# Fitting a helical minibinder to a protein-tyrosine-phosphatase

This site on a protein-tyrosine-phosphatase from the Cyanobacteriota/Melainabacteria group poses a mixed chemical problem. Aromatic rings and a methionine lie beside lysines, arginines and a glutamate, so a binder must cover greasy surface while leaving charged groups with partners or water.

Target sequence: MAIPNFKTVNEWLYRGGQPDKDGFAQLKDLGVKTIVCLRRSTEIRSVQRKEAEAMGFEYISIPLSYFNFPSDAEVEKFFSIVNSPTRRPVFVHCKHGSDRTGMMIAFYRMTNDGWSVEEAYAEMESSGFHKMFVYHYKFAVFRYARRLALKQSNGSS

Starting 67-residue minibinder: MTDLERLEKEFEELLEWIKKAPKEFIKILKNGKNGKDPIVKFAKNSFKNAIEGFLEFFADVLEAEKR

Predicted starting complex, target first:
């Protein structure tokens, strides 16, 4: 498929897997301004940034490892991009659009949309999360939810 | 759902995953798609990370109960 696992998150945010050439053209037609790539440089063609920029996209890399939890800095960088009106609409992707993308969108849902951890994780599962192989991403989402709840409790309780 | 109820649920789900995951990794090894060393490393990291994720969740619950 031109964009595997392609989904609309909201009015200014799309998600999916790695686009092929036709997939990048489809993103251009949708009016996407900014592409956020969560893949590591060793996973992608070396010319991908150059080709995306030649088509007029802003191309931003936030490479995530399958082996580690994402850092607070990586999550905050993603939020700063999505929350910048001049960069919208944004497309965020990894390889399949299900694991690294799904986890990052789960964080977004809880922080920006006020979703419960159950709602965010259910969307992650329904979007193809490979729980069998990256099970720790489940705990990353649950831990994020607890940390967010502690901030709210400390500020209001 | 209470933190204790969620901890118990997550522990039970982790146990079910531990029962199933070795068979899934062995299937990948037998298919021979890539060199076997990267698959073995991936499987070790997957198990390690799942257990560490649970332990971090458990530790967070304990810290909340301490308060």
């Amino acid at each position: 498929m031109a964009i595997p696992n392609f989904k609309t998150v909201n009015e200014w945010l799309y998600r999916g897997g790695q686009p092929d050439k036709d997939g990048f053209a489809q993103l251009k037609d949708l009016g996407v301004k900014t592409i956020v790539c969560l893949r590591r440089s060793t996973e992608i063609r070396s010319v991908q940034r150059k080709e995306a920029e030649a088509m007029g996209f802003e191309y931003i890399s936030i490479p995530l490892s399958y082996f580690n939890f994402p850092s607070d800095a990586e999550v905050e960088k993603f939020f700063s991009i999505v929350n910048s009106p001049t960069r919208r609409p944004v497309f965020v992707h990894c390889k399949h659009g299900s694991d690294r993308t799904g986890m990052m969108i789960a964080f977004y849902r809880m922080t920006n949309d006020g979703w419960s951890v159950e709602e965010a994780y259910a969307e992650m599962e329904s979007s193809g999360f490979h729980k069998m192989f990256v099970y720790h991403y489940k705990f990353a989402v649950f831990r994020y939810a607890r940390r967010l709840a502690l901030k709210q409790s400390n500020g209001s309780s | 759902m209470t933190d204790l109820e969620r901890l118990e649920k997550e522990f039970e789900e982790l146990l079910e995953w531990i029962k199933k995951a070795p068979k899934e990794f062995i299937k990948i090894l037998k298919n021979g798609k890539n060199g076997k060393d990267p698959i073995v490393k991936f499987a070790k990291n997957s198990f390690k990370n799942a257990i560490e994720g649970f332990l971090e969740f458990f530790a967070d619950v304990l810290e909340a109960e301490k308060r």

All structures and outcomes here are model predictions, not experimental findings. Each design modifies the baseline, the best sequence so far. Of the residues named below, those numbered 66 and above are the target's, and the rest are the binder's.

## Design 1: E10→D, L14→F, V61→A

On binder helix 1, E10 forms a salt bridge with target K138 and L14 rests against Y135. On helix 2, V61 grazes R146. Together, the replacements are predicted to be damaging. D10 only brushes K138, while F14 reaches both Y135 and F139 and A61 meets R146. No single replacement can be blamed, and none is kept.

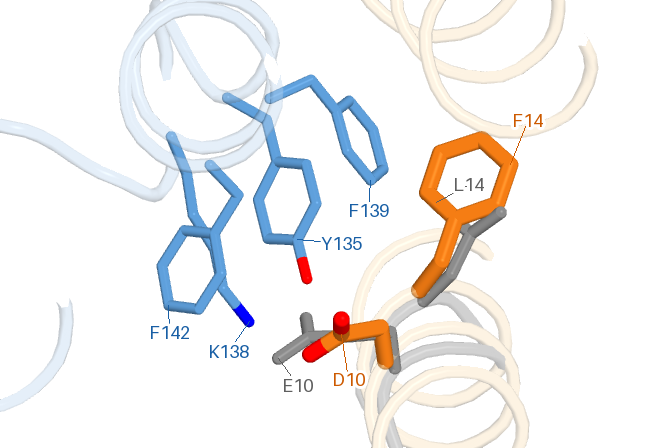
E10→D and L14→F near target Y135, K138, F139 and F142, with old side chains gray, new ones orange and target residues blue. In every panel, a dashed line is a polar contact in that particular model; only those that persist from model to model count as bonds in the text.

## Design 2: L14→F

Only L14, the leucine against target Y135, changes. This is predicted to be advantageous and becomes the baseline. F14 keeps Y135 and adds F139, probably because its larger ring spans the aromatic pair. The setback in design 1 therefore seems to involve E10→D, V61→A or both.

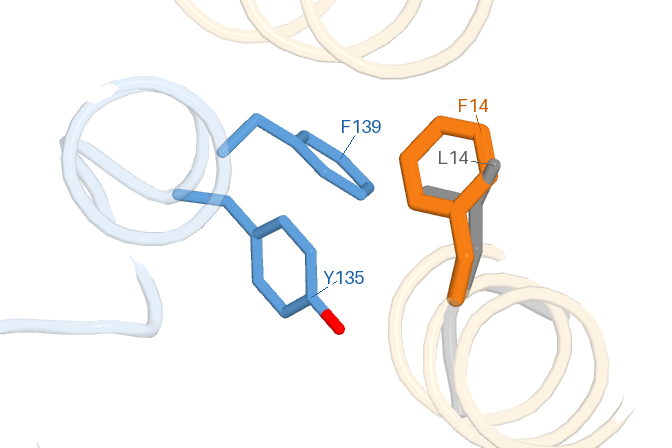
L14→F beside target Y135 and F139.

## Design 3: W17→A

W17, on helix 1, lies against target M132 and Y135 and hydrogen-bonds to the M132 backbone. Alanine is predicted to be severely damaging, and the binder cannot be reliably placed. Losing both the broad indole surface and its NH donor is the likely cause. W17 stays.

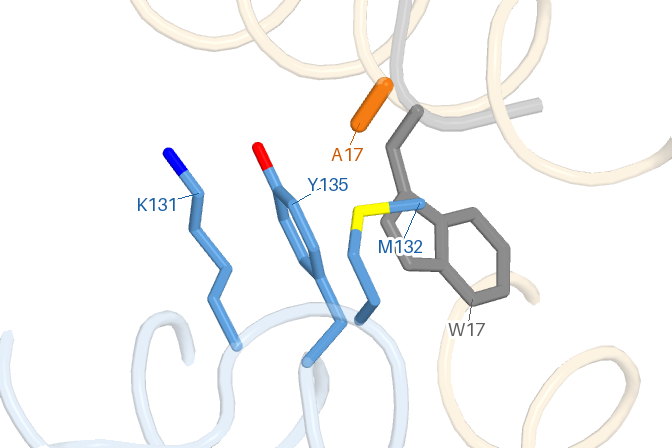
W17→A with target K131, M132 and Y135.

## Design 4: A64→S

Near the end of helix 2, A64 makes glancing contact with target R146. Serine is predicted to be damaging and is dropped. It gains a hydrogen bond to R146, but target R143 loses its packing with binder E56 and its salt bridge with D60. The new bond may not repay those losses.

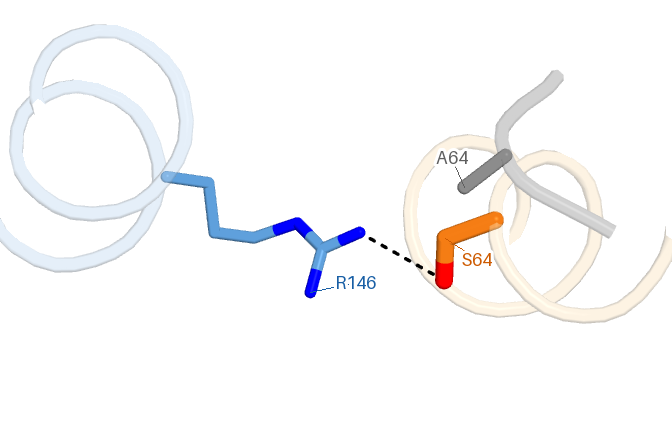
A64→S next to target R146.

## Design 5: W17→L, N45→I

W17 engages target M132 and Y135, while N45 on helix 2 leans on F67. The pair is predicted to be highly damaging, leaving no dependable complex, so the baseline holds. Leucine lacks the indole's hydrogen bond and breadth, a plausible cause, though N45→I may contribute.

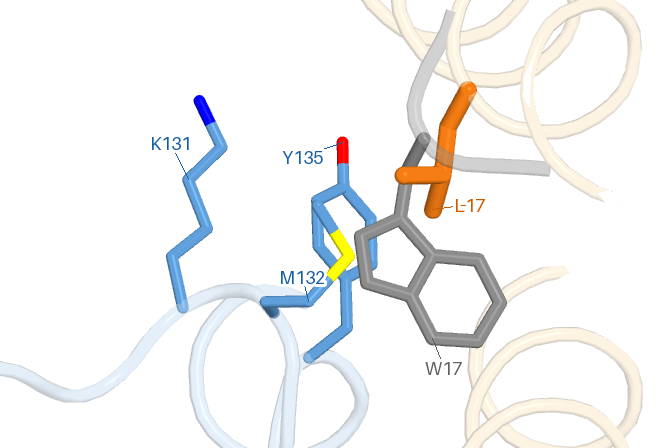
W17→L near target K131, M132 and Y135.

## Design 6: F54→L

F54, on helix 2, sits against target F139. Leucine is predicted to be strongly damaging and is rejected. With no trustworthy bound arrangement, new contacts cannot be assigned. Hydrophobicity alone appears insufficient: the ring may fit F139 better or brace the binder's own helices.

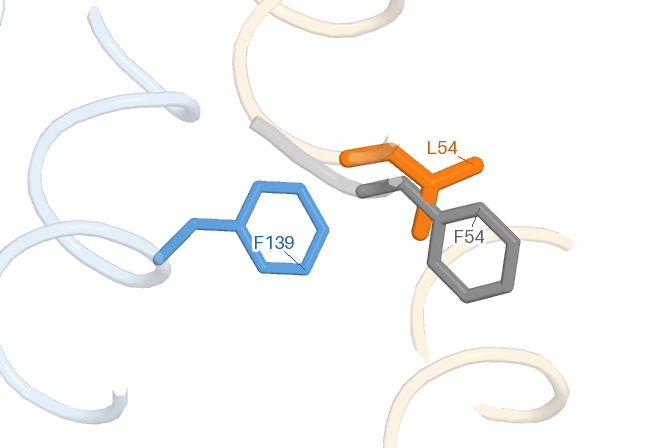
F54→L beside target F139.

## Design 7: D3→Y, F25→K, E56→R

Binder D3 and E56 form salt bridges with target R146 and R143 respectively, and F25 on helix 1 touches F133. The combination is predicted to be very damaging, and its docking is unresolved. Removing acids near arginines and placing charge beside a phenyl ring could each hurt. All three replacements are discarded.

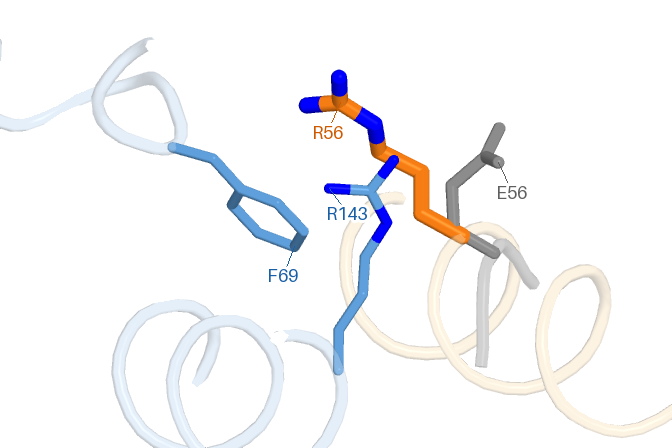
E56→R with target F69 and R143.

## Design 8: E10→Q, N49→A

E10 pairs with target K138 and touches F142. N49, on helix 2, contacts F67 and H136 and hydrogen-bonds to the F67 backbone. Predicted to be advantageous together, both replacements enter the baseline.

Q10 and A49 retain the packing but give up those polar links. Elsewhere, binder R6 gains contact with V117, E56 meets F69, and the F14 backbone bonds to Y135, while D60 loses polar links to R143 and R146. Better overall seating may explain the gain, but neither replacement is isolated.

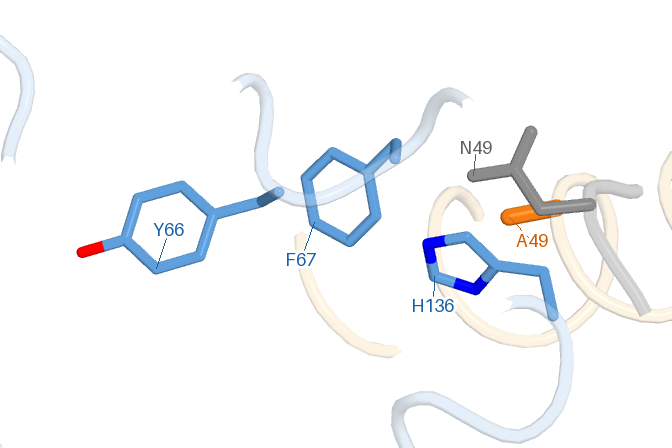
N49→A near target Y66, F67 and H136.

## Design 9: F11→E, A50→S, F57→Y

F11, on helix 1, has no persistent target contact. On helix 2, A50 skims target Y135, H136 and F139, and F57 lies against F139, F142, R143 and R146. This set is predicted to be advantageous and is carried forward.

S50 hydrogen-bonds to the backbone of Y135 and H136. Y57 keeps the old ring's partners except R146, and E11 stays off the interface. A small hydroxyl satisfying backbone groups is an appealing explanation, although the credit may be shared.

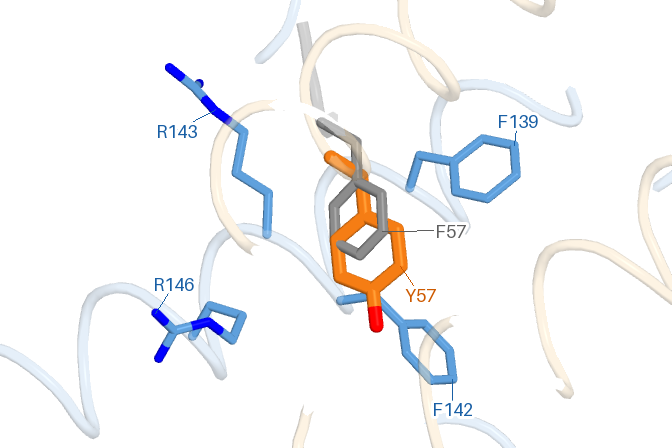
F57→Y among target F139, F142, R143 and R146.

## Design 10: W17→F, S46→Y, G53→K

W17 bonds to the backbone of target M132. On helix 2, S46 bonds to the F133 backbone and touches F67, while G53 sits lightly against F69 and F139. The trio is predicted to be severely damaging, yields no credible placement and is set aside. Lost hydrogen bonds and crowding at formerly small positions are both possible causes.

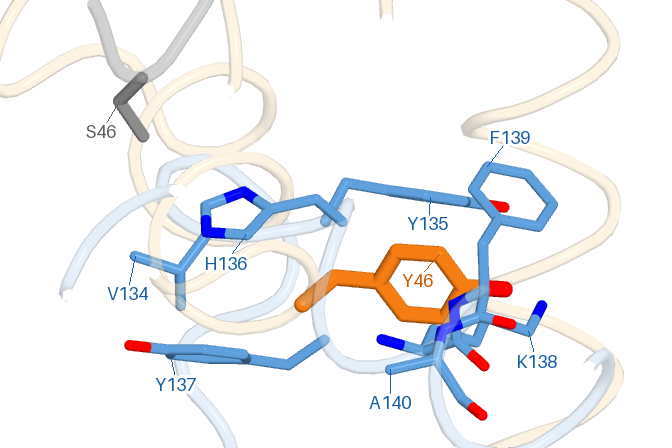
S46→Y laid onto the earlier design's pose, with target residues V134 through A140.

## Design 11: W17→A

In the updated baseline, W17 still covers target M132 and Y135. Alanine is again predicted to be highly damaging, with no settled binding mode. The intervening gains apparently cannot compensate for the indole, which stays.

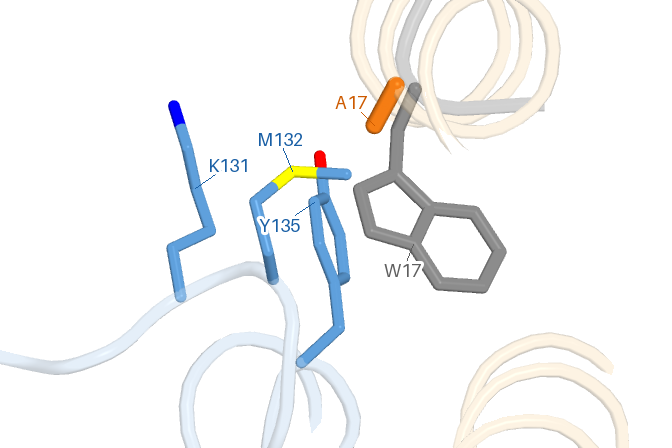
W17→A beside target K131, M132 and Y135.

## Design 12: W17→L

This time leucine replaces the tryptophan at target M132 and Y135 with no accompanying change. It too is predicted to be strongly damaging and is rejected. The complex is again uncertain, suggesting that aliphatic bulk cannot substitute for the indole. Whether shape or hydrogen bonding matters more remains open.

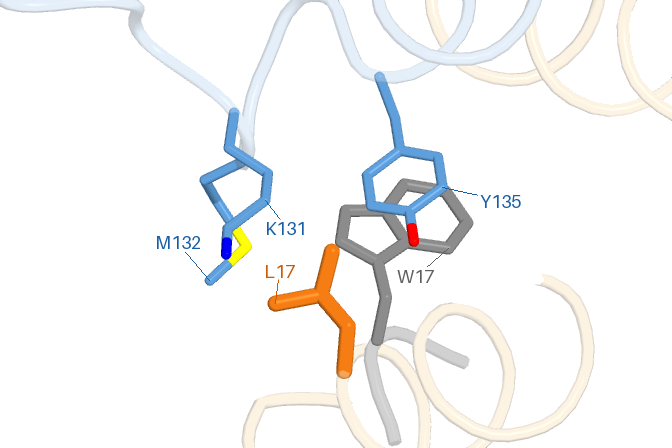
W17→L with target K131, M132 and Y135.

## Design 13: R6→K

R6, early in helix 1, forms a salt bridge with target E118 and lies along V117 and F142. Lysine is predicted to be damaging, so arginine remains. K6 only grazes V117 and E118. Since the charge is unchanged, arginine's reach and flat guanidinium group probably make the difference.

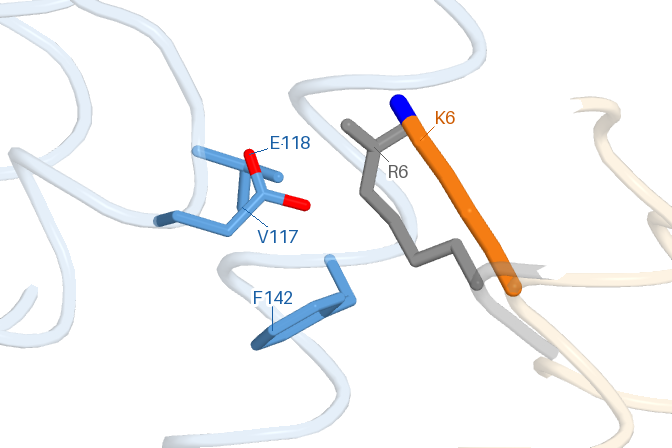
R6→K near target V117, E118 and F142.

## Design 14: K20→Q, S50→A, D60→E

K20 on helix 1 brushes target M132, S50 bonds to the Y135 and H136 backbone, and D60 on helix 2 pairs with R143 and R147. The result is predicted to be damaging and is not adopted. Q20 remains peripheral, A50 loses the hydrogen bonds, and E60 bridges only to R147. The missing hydroxyl is a reasonable suspect, though not tested alone.

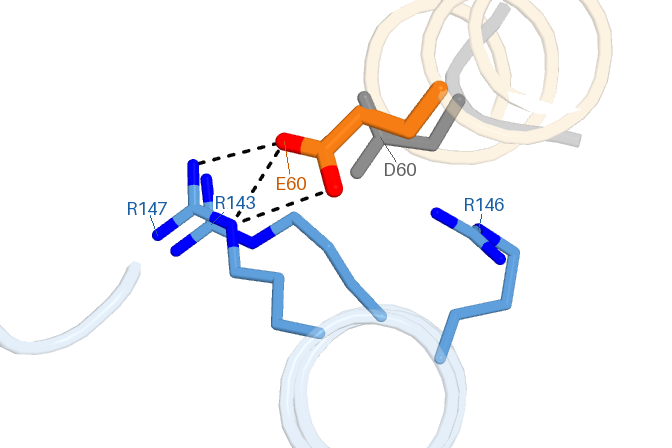
D60→E with target R143, R146 and R147.

## Design 15: K48→R

K48, on helix 2, makes no lasting contact with the target. Arginine is predicted to be tolerated, with essentially no change, and the baseline keeps lysine. R48 also finds no partner, which fits a conservative swap away from the interface.

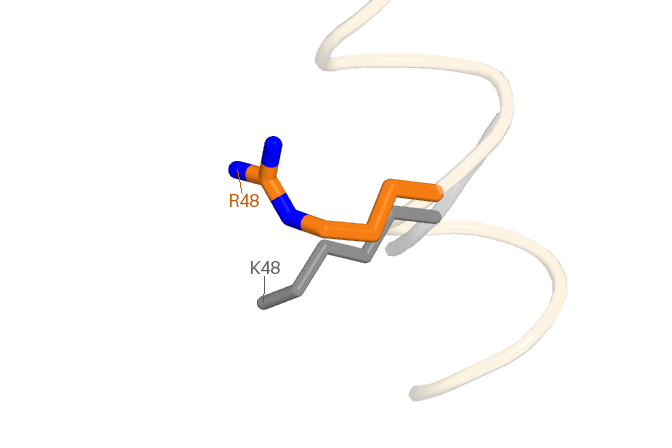
K48→R, with no target residue close enough to draw.

## Design 16: D60→E

D60, which bridges to target R143 and R147, now changes alone. The prediction is neutral: glutamate is tolerated but not carried forward. E60 preserves these salt bridges, although binder V61 loses its packing against R146. Either acid seems to serve, pointing to K20→Q, S50→A or a combined effect in design 14.

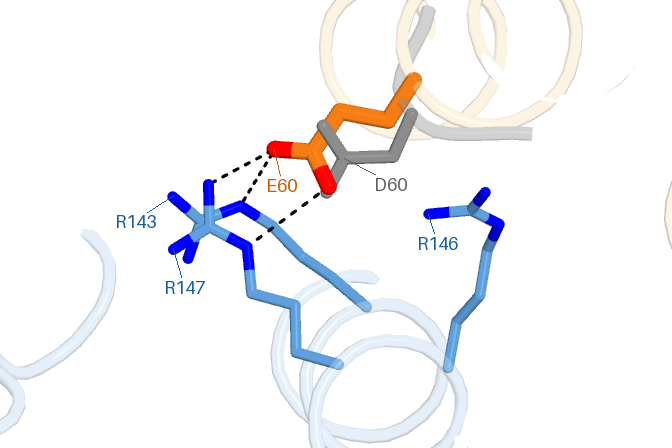
D60→E beside target R143, R146 and R147.

## Design 17: N45→L, G53→M, Y57→Q

Along helix 2, N45 touches target F67, G53 skims F69 and F139, and Y57 covers F139, F142 and R143. These replacements are predicted to be very damaging and are dropped. No reliable complex emerges. Added bulk at position 53 or the lost ring at 57 could be responsible, and N45→L cannot be excluded.

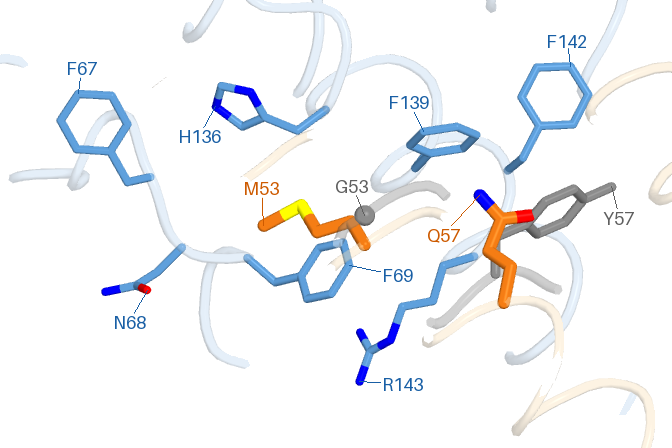
Y57→Q and G53→M near target F67, F69, H136, F139, F142 and R143.

## The final design and what the target wants

Design 9 is the best overall, carrying E10→Q, F11→E, L14→F, N49→A, A50→S and F57→Y. It is predicted to be far better than the start, with a confidently modelled interface.

Final sequence: MTDLERLEKQEEEFLEWIKKAPKEFIKILKNGKNGKDPIVKFAKNSFKASIEGFLEYFADVLEAEKR

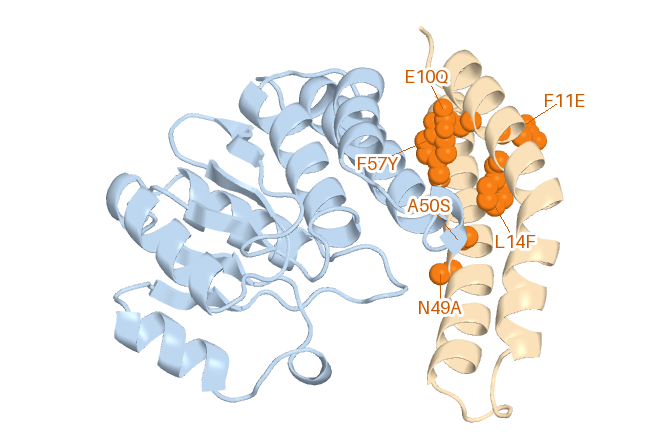
The final complex, with the target pale blue, the binder pale orange and side chains that differ from the start as orange spheres.

The predictions favor an aromatic center: tryptophan at binder position 17 against target M132 and Y135, phenylalanine at 14 across Y135 and F139, and phenylalanine at 54 on F139. Single replacements support each choice. Binder Y57 extends this surface toward F142, while F25 and I28 cover F133.

Along helix 2, the favored design uses small side chains, with S46 and S50 bonding to target backbone, A49 against F67 and H136, and glycine at 53. Evidence for these comes only from combined replacements.

At the rim, the predictions favor arginine at binder position 6 for target E118, and accept either acid at 60 for R143 and R147. Binder E56 also pairs with R143, while E13 and neutral Q10 engage K138.

They argue against shrinking W17 or F54, shortening R6, or adding a hydroxyl at 64. More tentatively, they disfavor bulk at binder positions 46 and 53, and positive charge facing target F133 or R143.